# Mutations in a minibinder against a putative quinol monooxygenase

The target is a putative quinol monooxygenase from Alphaproteobacteria.

Target sequence: MNANGENAGECEICLVARLVPKTGQAAALADAVLSIVDDVLQEDGCIAYIPHVAKGGTGGTGATGEVIMYEVWANQATLDAHAAGPNLGRLVIRFDELLAEPLQLEVLQRIG

Starting binder sequence: MTREQVYAALMFIYVIAQPRDDGSIPFVLHLLEYIIKRVDEELRYELEIVKKKAERGEYDEALEELEELIEELRR

This is the structural model for those sequences.
């Protein structure tokens, strides 16, 4: 946040997305996510787009094969373009096939 | 935006809006506004209704309208 609130829309957007695969679809989900990563990294404003698989210490966290995305976008406008863009779109149209539940999104504020 | 792009983007909005939590609502509204500026007049009119319902806290009604639009695009 700037001193006068005039920097709206120019702040980095950090977020985590949690994708829970249907039974038997963990490998397919991981492959589908990986299939768009290089293209998403080329999108304007993409600072970070990093897929992870949940492992170890499974209390409270997702079960086997859940994908956790860590993302950083330059500003709201570039995140909007990504969310409505063709790269994410080709993953989104497979959500009914791949996901056991709706994607969970956590918007983050960086503290360091 | 192409019909396919709009369909996928609305599906994404529908999915991220399901928890109806404070974290997702601002993003849903920003995305709706983004799409509204980039679609034809007929679809823009329908999406403005969805956006206004969400802004008024009529979130279930907004998602029902959105789901109907998604089904129309799927045809």
């Amino acid at each position: 946040m700037n001193a006068n609130g005039e920097n709206a829309g120019e702040c980095e957007i950090c977020l985590v997305a949690r994708l829970v695969p249907k039974t038997g679809q963990a490998a397919a989900l991981a492959d589908a996510v990986l299939s768009i990563v290089d293209d998403v990294l080329q999108e304007d404003g993409c600072i970070a787009y990093i897929p992870h698989v949940a492992k170890g210490g499974t209390g409270g966290t997702g079960a086997t094969g859940e994908v956790i995305m860590y993302e950083v976008w330059a500003n709201q406008a570039t995140l909007d373009a990504h969310a409505a863009g063709p790269n994410l779109g080709r993953l989104v149209i497979r959500f009914d096939e791949l996901l056991a539940e709706p994607l969970q999104l956590e918007v983050l504020q960086r503290i360091g | 935006m192409t019909r396919e792009q709009v369909y996928a983007a609305l599906m994404f909005i529908y999915v991220i809006a399901q928890p109806r939590d404070d974290g997702s609502i601002p993003f849903v509204l920003h995305l709706l506004e983004y799409i509204i500026k980039r679609v034809d007049e007929e679809l823009r009119y329908e999406l403005e209704i969805v956006k206004k319902k969400a802004e008024r806290g009529e979130y279930d009604e907004a998602l029902e309208e959105l789901e109907e639009l998604i089904e129309e695009l799927r045809r």

All structures and changes in binding described here are computed predictions, not measurements.

## Binder helices 1 and 2

The first design carries Ala8Asn, in binder helix 1, and its predicted binding is much weaker than that of the starting design. Ala8 rests against target Gly89, whereas the mutant cannot be placed on the target with confidence. Glycine lets a neighboring helix come very close, so there is probably too little room for a larger, polar side chain.

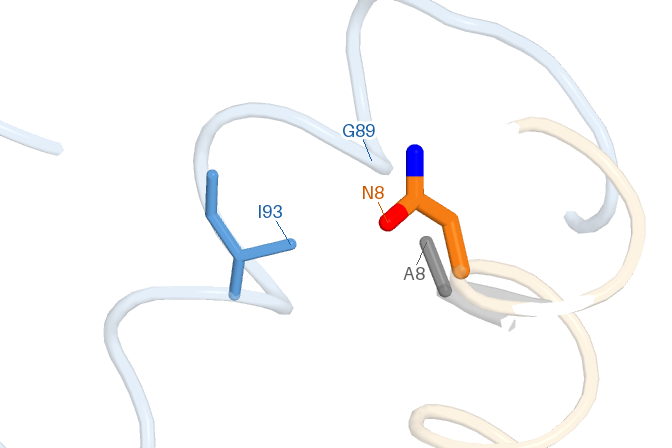
Ala8Asn beside target Gly89 and Ile93, with the old side chain in gray, the new one in orange and target residues in blue. Throughout, dashed lines are the polar contacts of just the one model drawn; only those that persist from model to model count as bonds in the text.

Gln18Arg, farther along helix 1, is computed to be strongly unfavorable. Gln18 lies against target Pro102, but with arginine no reliable binding mode emerges. The added length or positive charge may be responsible, though there are no dependable contacts to judge by.

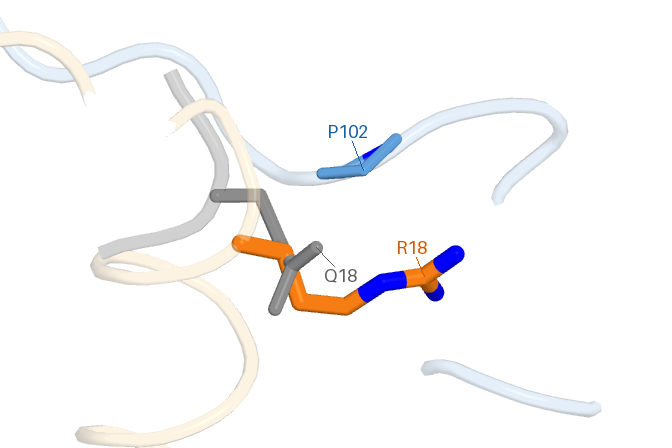
Gln18Arg beside target Pro102.

In helix 2, Ile35Tyr comes out far behind in the prediction. Ile35 only grazes target Ala84, yet the mutation leaves the binder's placement uncertain. A bulky ring may crowd the target helix or disturb the binder's own packing.

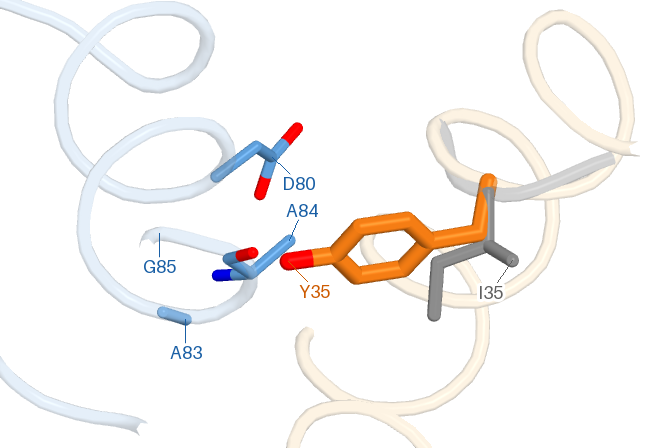
Ile35Tyr, superimposed on the earlier design's pose, with target Asp80, Ala83, Ala84 and Gly85.

With the neighboring mutation Tyr34Val, predicted binding is much weaker. The tyrosine covers Asp80, Ala81 and Ala84 on a target helix, and the valine design yields no trustworthy complex. A short, branched side chain probably cannot span this shallow surface. The starting design remains the incumbent, the best design so far and the one that receives the next mutation.

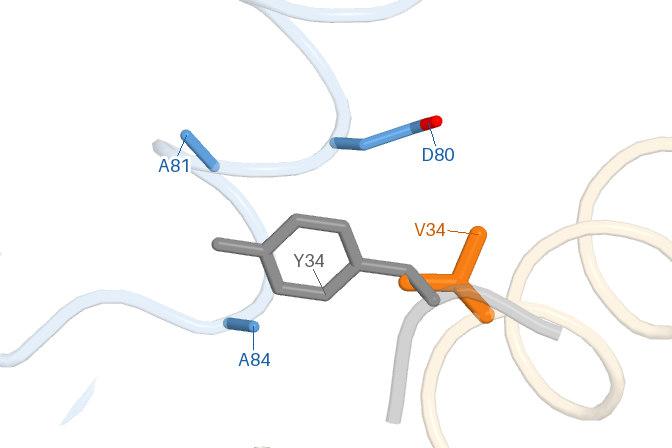
Tyr34Val with target Asp80, Ala81 and Ala84.

## The target's Phe95–Leu103 stretch and Asp80

Val15Tyr, in helix 1, is computed to be favorable and is carried forward. Valine contacts target Phe95, Pro102 and Leu103. Tyrosine lies against target Phe95, Leu99 and Pro102, and hydrogen-bonds to the backbone of Phe95 and to both backbone and side chain of Asp96. Its own backbone bonds to that of target Leu103, and binder His30 gains a hydrogen bond to target Asp80. The ring appears to fill the junction of target helix and loop better than valine does.

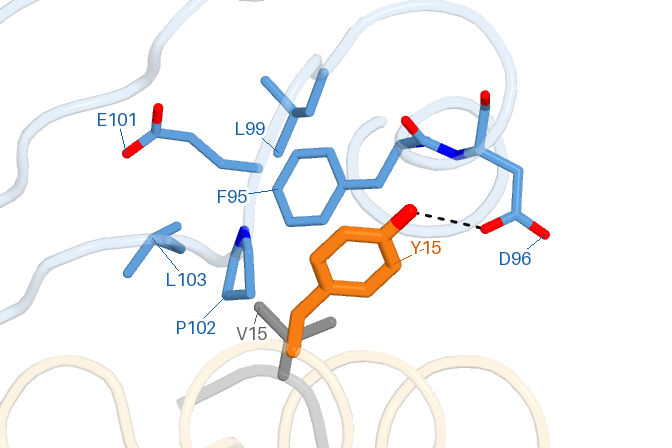
Val15Tyr among target Phe95, Asp96, Leu99, Glu101, Pro102 and Leu103.

At the same position, Tyr15Arg falls far behind the new incumbent in the prediction. Arginine touches target Phe95 and forms a salt bridge with Asp96, while binder Pro19 gains contact with target Pro102. However, residue 15 gives up its backbone hydrogen bonds and its packing with target Leu99 and Pro102. A charge pair seems a poor substitute for a ring on this largely nonpolar patch.

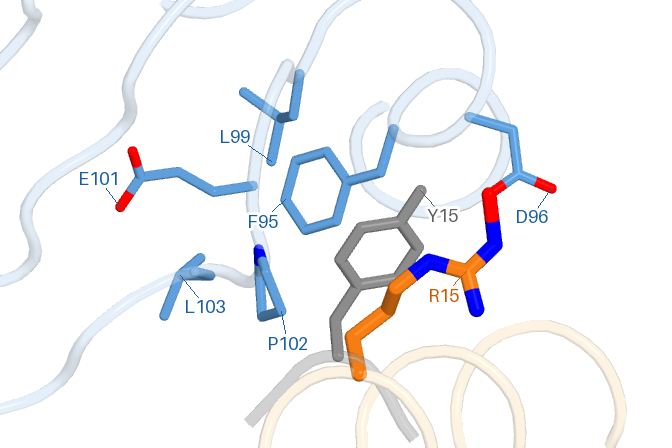
Tyr15Arg among target Phe95, Asp96, Leu99, Glu101, Pro102 and Leu103.

Gln18Leu weakens predicted binding. Glutamine's contact with target Pro102 disappears, and leucine finds no lasting partner on the target. Since arginine also fares poorly here, this position may suit a neutral, polar side chain that can lie on the proline while remaining partly exposed to water.

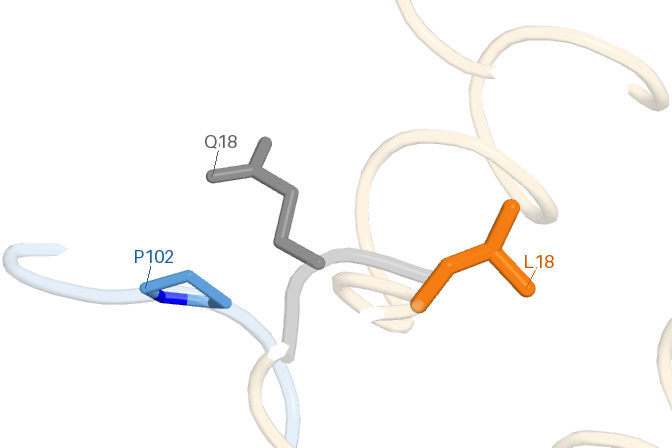
Gln18Leu beside target Pro102.

His30Lys, in helix 2, is computed to be unfavorable. Lysine retains histidine's contact with target Gln76 but loses the hydrogen bond to Asp80, and no salt bridge replaces it despite the opposite charges. The compact ring may hold a hydrogen-bond donor in place better than a flexible chain does.

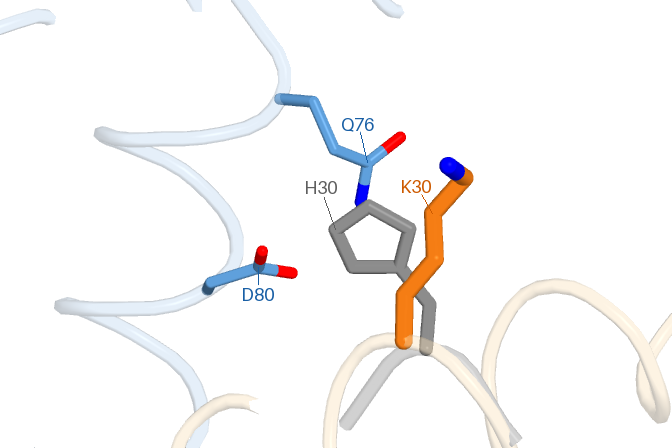
His30Lys with target Gln76 and Asp80.

Tyr15His leaves predicted binding about unchanged, and the incumbent keeps tyrosine. Histidine still lies against target Phe95 and Pro102 and hydrogen-bonds to the Leu103 backbone, while binder Phe12 gains contact with target Leu103. The contact with target Leu99 and the hydrogen bonds to Phe95 and Asp96 are lost. This suggests that a flat ring matters more than those particular bonds.

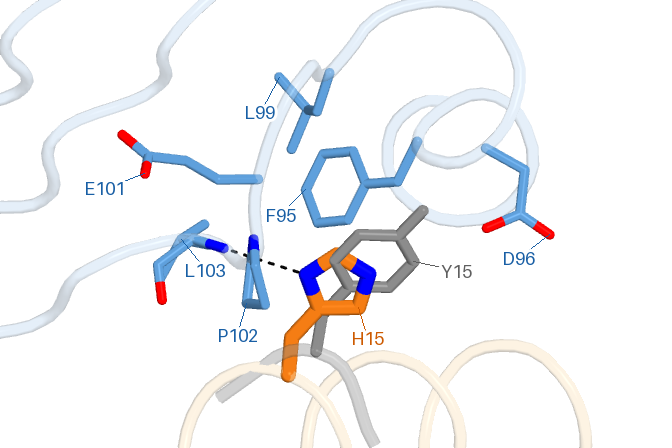
Tyr15His among target Phe95, Asp96, Leu99, Glu101, Pro102 and Leu103.

The Tyr15Trp design comes out ahead in the prediction and becomes the incumbent. Tryptophan spreads across target Phe95, Asp96, Leu99, Glu101 and Pro102 and preserves the backbone hydrogen bond with Leu103. Binder Pro19 and Phe27 pick up contacts with target Pro102 and Ala83, respectively. Tyrosine's other hydrogen bonds are gone, as is the bond from binder His30 to target Asp80, so the broader aromatic surface appears to outweigh these polar losses.

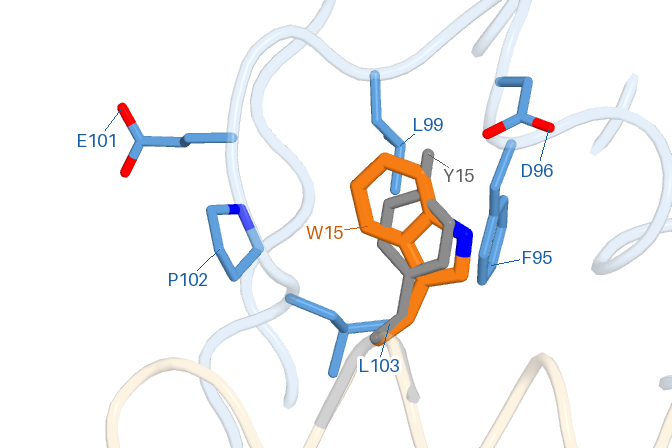
Tyr15Trp among target Phe95, Asp96, Leu99, Glu101, Pro102 and Leu103.

## The target's Leu103–Leu105 segment and Ala84

Ile16Phe, in helix 1, makes predicted binding much weaker. Isoleucine contacts target Leu103, and phenylalanine reaches both Leu103 and Leu105. At the same time, binder Phe27 loses its contacts with target Ala83 and Leu105. The larger ring may disturb the surrounding packing, so touching more of the target need not help.

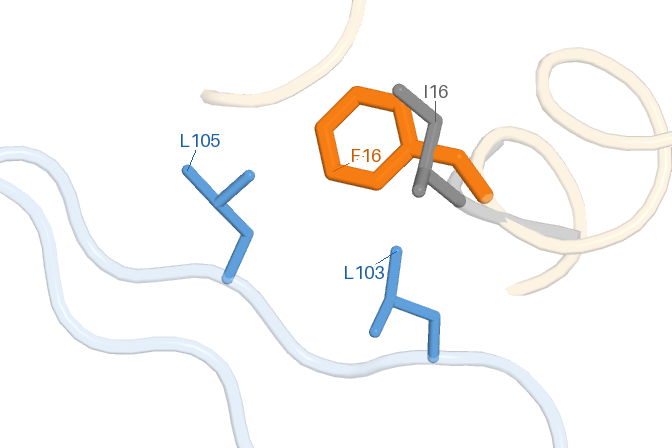
Ile16Phe with target Leu103 and Leu105.

With Pro19Gln, also in helix 1, predicted binding is stronger, and the mutation is kept. Proline rests on target Pro102, whereas glutamine hydrogen-bonds to the backbone of target Leu103 and lies against Gln104. Binder Phe12 gains contact with target Phe95 and binder Leu31 with target Ala84, although binder Phe27 leaves target Ala83. Unlike proline, glutamine can donate hydrogen bonds, which plausibly suits the exposed backbone where the target's loop becomes a strand.

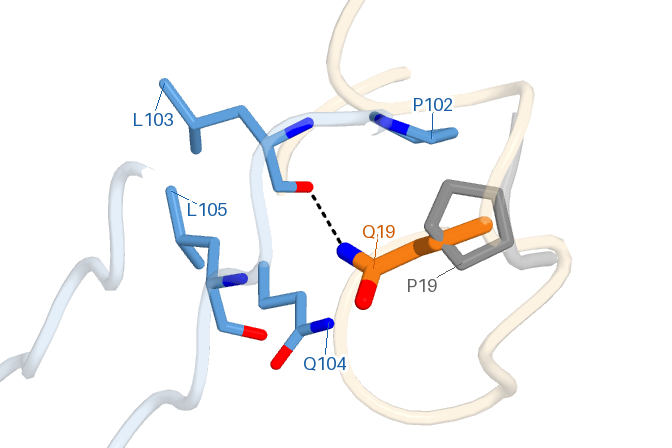
Pro19Gln with target Pro102, Leu103, Gln104 and Leu105.

Ala9Pro comes out about level with the incumbent in the prediction and is not adopted. Both residues sit against target Ala84 from helix 1. Proline often strains a helix, but here either compact, nonpolar side chain appears able to supply the contact.

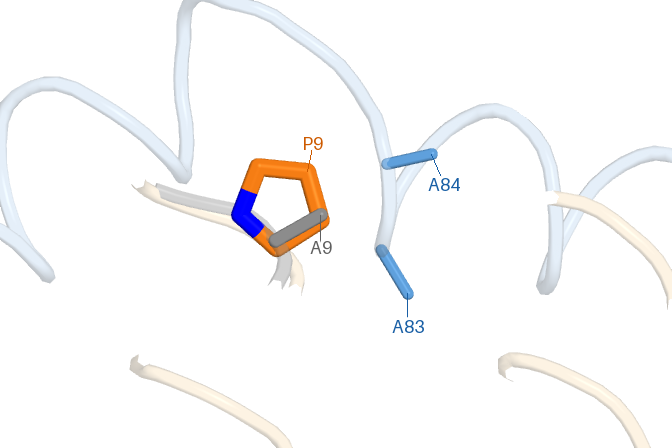
Ala9Pro with target Ala83 and Ala84.

Ile16Phe, now made in the incumbent containing Gln19, is again computed to be strongly unfavorable. As before, the ring adds target Leu105 to the existing Leu103 contact. This time binder Phe12 loses target Phe95 and binder Leu31 loses target Ala84, while binder His30 regains its hydrogen bond to target Asp80. Different contacts suffer in the two backgrounds, but both results suggest that extra bulk at position 16 unsettles the fit elsewhere.

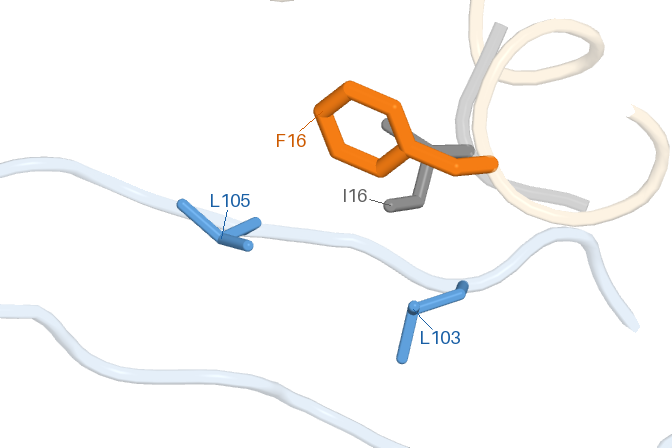
Ile16Phe beside target Leu103 and Leu105.

Phe27Trp, in helix 2, comes out far behind in the prediction. Tryptophan keeps the contacts with target Leu79 and Leu105 and adds a hydrogen bond to Asp80, while binder Ile16 reaches target Leu105. However, binder Trp15 and Gln19 both lose their hydrogen bonds to the target Leu103 backbone, with Gln19 bonding instead to the backbone of target Gln104 and Leu105. Binder Phe12 also leaves target Phe95. The larger ring seems to shift helix 1 out of its preferred alignment.

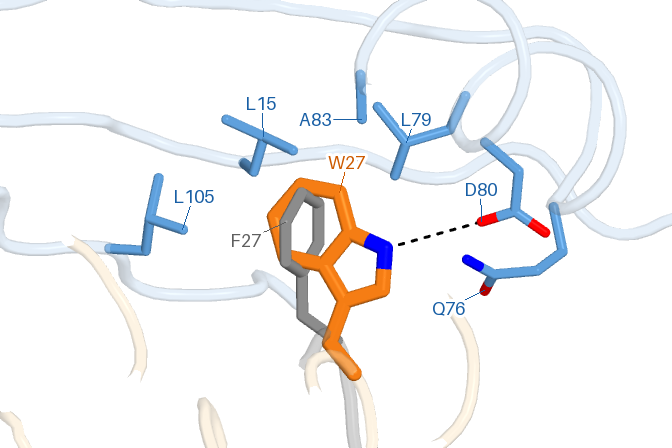
Phe27Trp with target Leu15, Gln76, Leu79, Asp80, Ala83 and Leu105.

## The target's helical surface from Gly89 to Asp96

Met11Tyr, in helix 1, gives weaker predicted binding. Methionine only brushes target Val92 and Asp96, while tyrosine settles against Val92. Elsewhere, the salt bridge between binder Arg74 and target Asp96 is lost, along with the hydrogen bond from binder Gln19 to target Leu103. The local packing probably does not repay these losses.

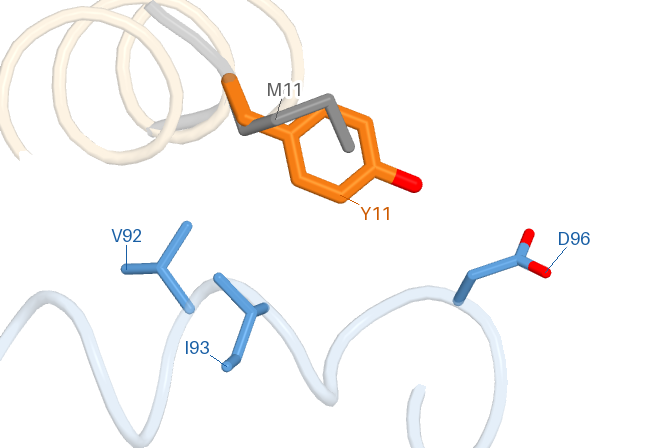
Met11Tyr with target Val92, Ile93 and Asp96.

Ala8Glu is computed to be unfavorable by a large margin. Glutamate keeps alanine's contact with target Gly89 and extends to Ile93, which binder Tyr7 no longer touches. Binder Gln19 loses its bond to target Leu103, and binder Leu31 its contact with target Ala84. Together with Ala8Asn, this suggests that the close approach to Gly89 does not tolerate a larger, polar residue.

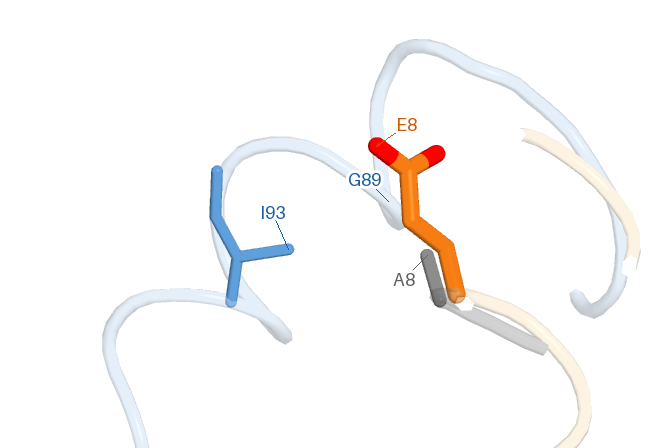
Ala8Glu with target Gly89 and Ile93.

## The whole interface

The best design overall carries Val15Trp, reached by way of tyrosine, and Pro19Gln. Its predicted binding is much stronger than that of the starting design, and its interface is modelled with confidence.

Final binder sequence: MTREQVYAALMFIYWIAQQRDDGSIPFVLHLLEYIIKRVDEELRYELEIVKKKAERGEYDEALEELEELIEELRR

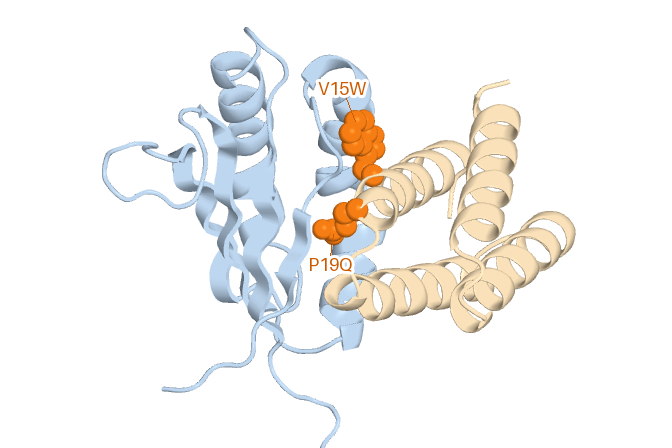
The final complex, with the target in pale blue, the binder in pale orange and the side chains that differ from the start, Trp15 and Gln19, as orange spheres.

The predictions favor a broad aromatic ring at binder position 15, covering target Phe95, Leu99 and Pro102, with tryptophan the best of those tried. They also favor hydrogen bonds to the target Leu103 backbone, made by the backbone of binder residue 15 and by glutamine at 19.

Around these anchors, the favored binder has a small residue at 8 opposite target Gly89, isoleucine at 16 against Leu103, and glutamine at 18 on Pro102. In helix 2, it has phenylalanine at 27 against target Leu79 and Leu105, histidine at 30 by Gln76, and tyrosine at 34 across Asp80, Ala81 and Ala84. Binder Tyr7, Phe12 and Leu31 add nonpolar packing and Arg74 a salt bridge, although no mutation tests them. Position 9 accepts alanine or proline.

The predictions disfavor larger aromatic side chains at binder positions 11, 16, 27 and 35, as well as asparagine at 8, leucine at 18 and valine at 34. The charged replacements tried at 8, 15, 18 and 30 are likewise best avoided. A new local contact tends not to help when it costs the packing and backbone hydrogen bonds that align the binder on this target.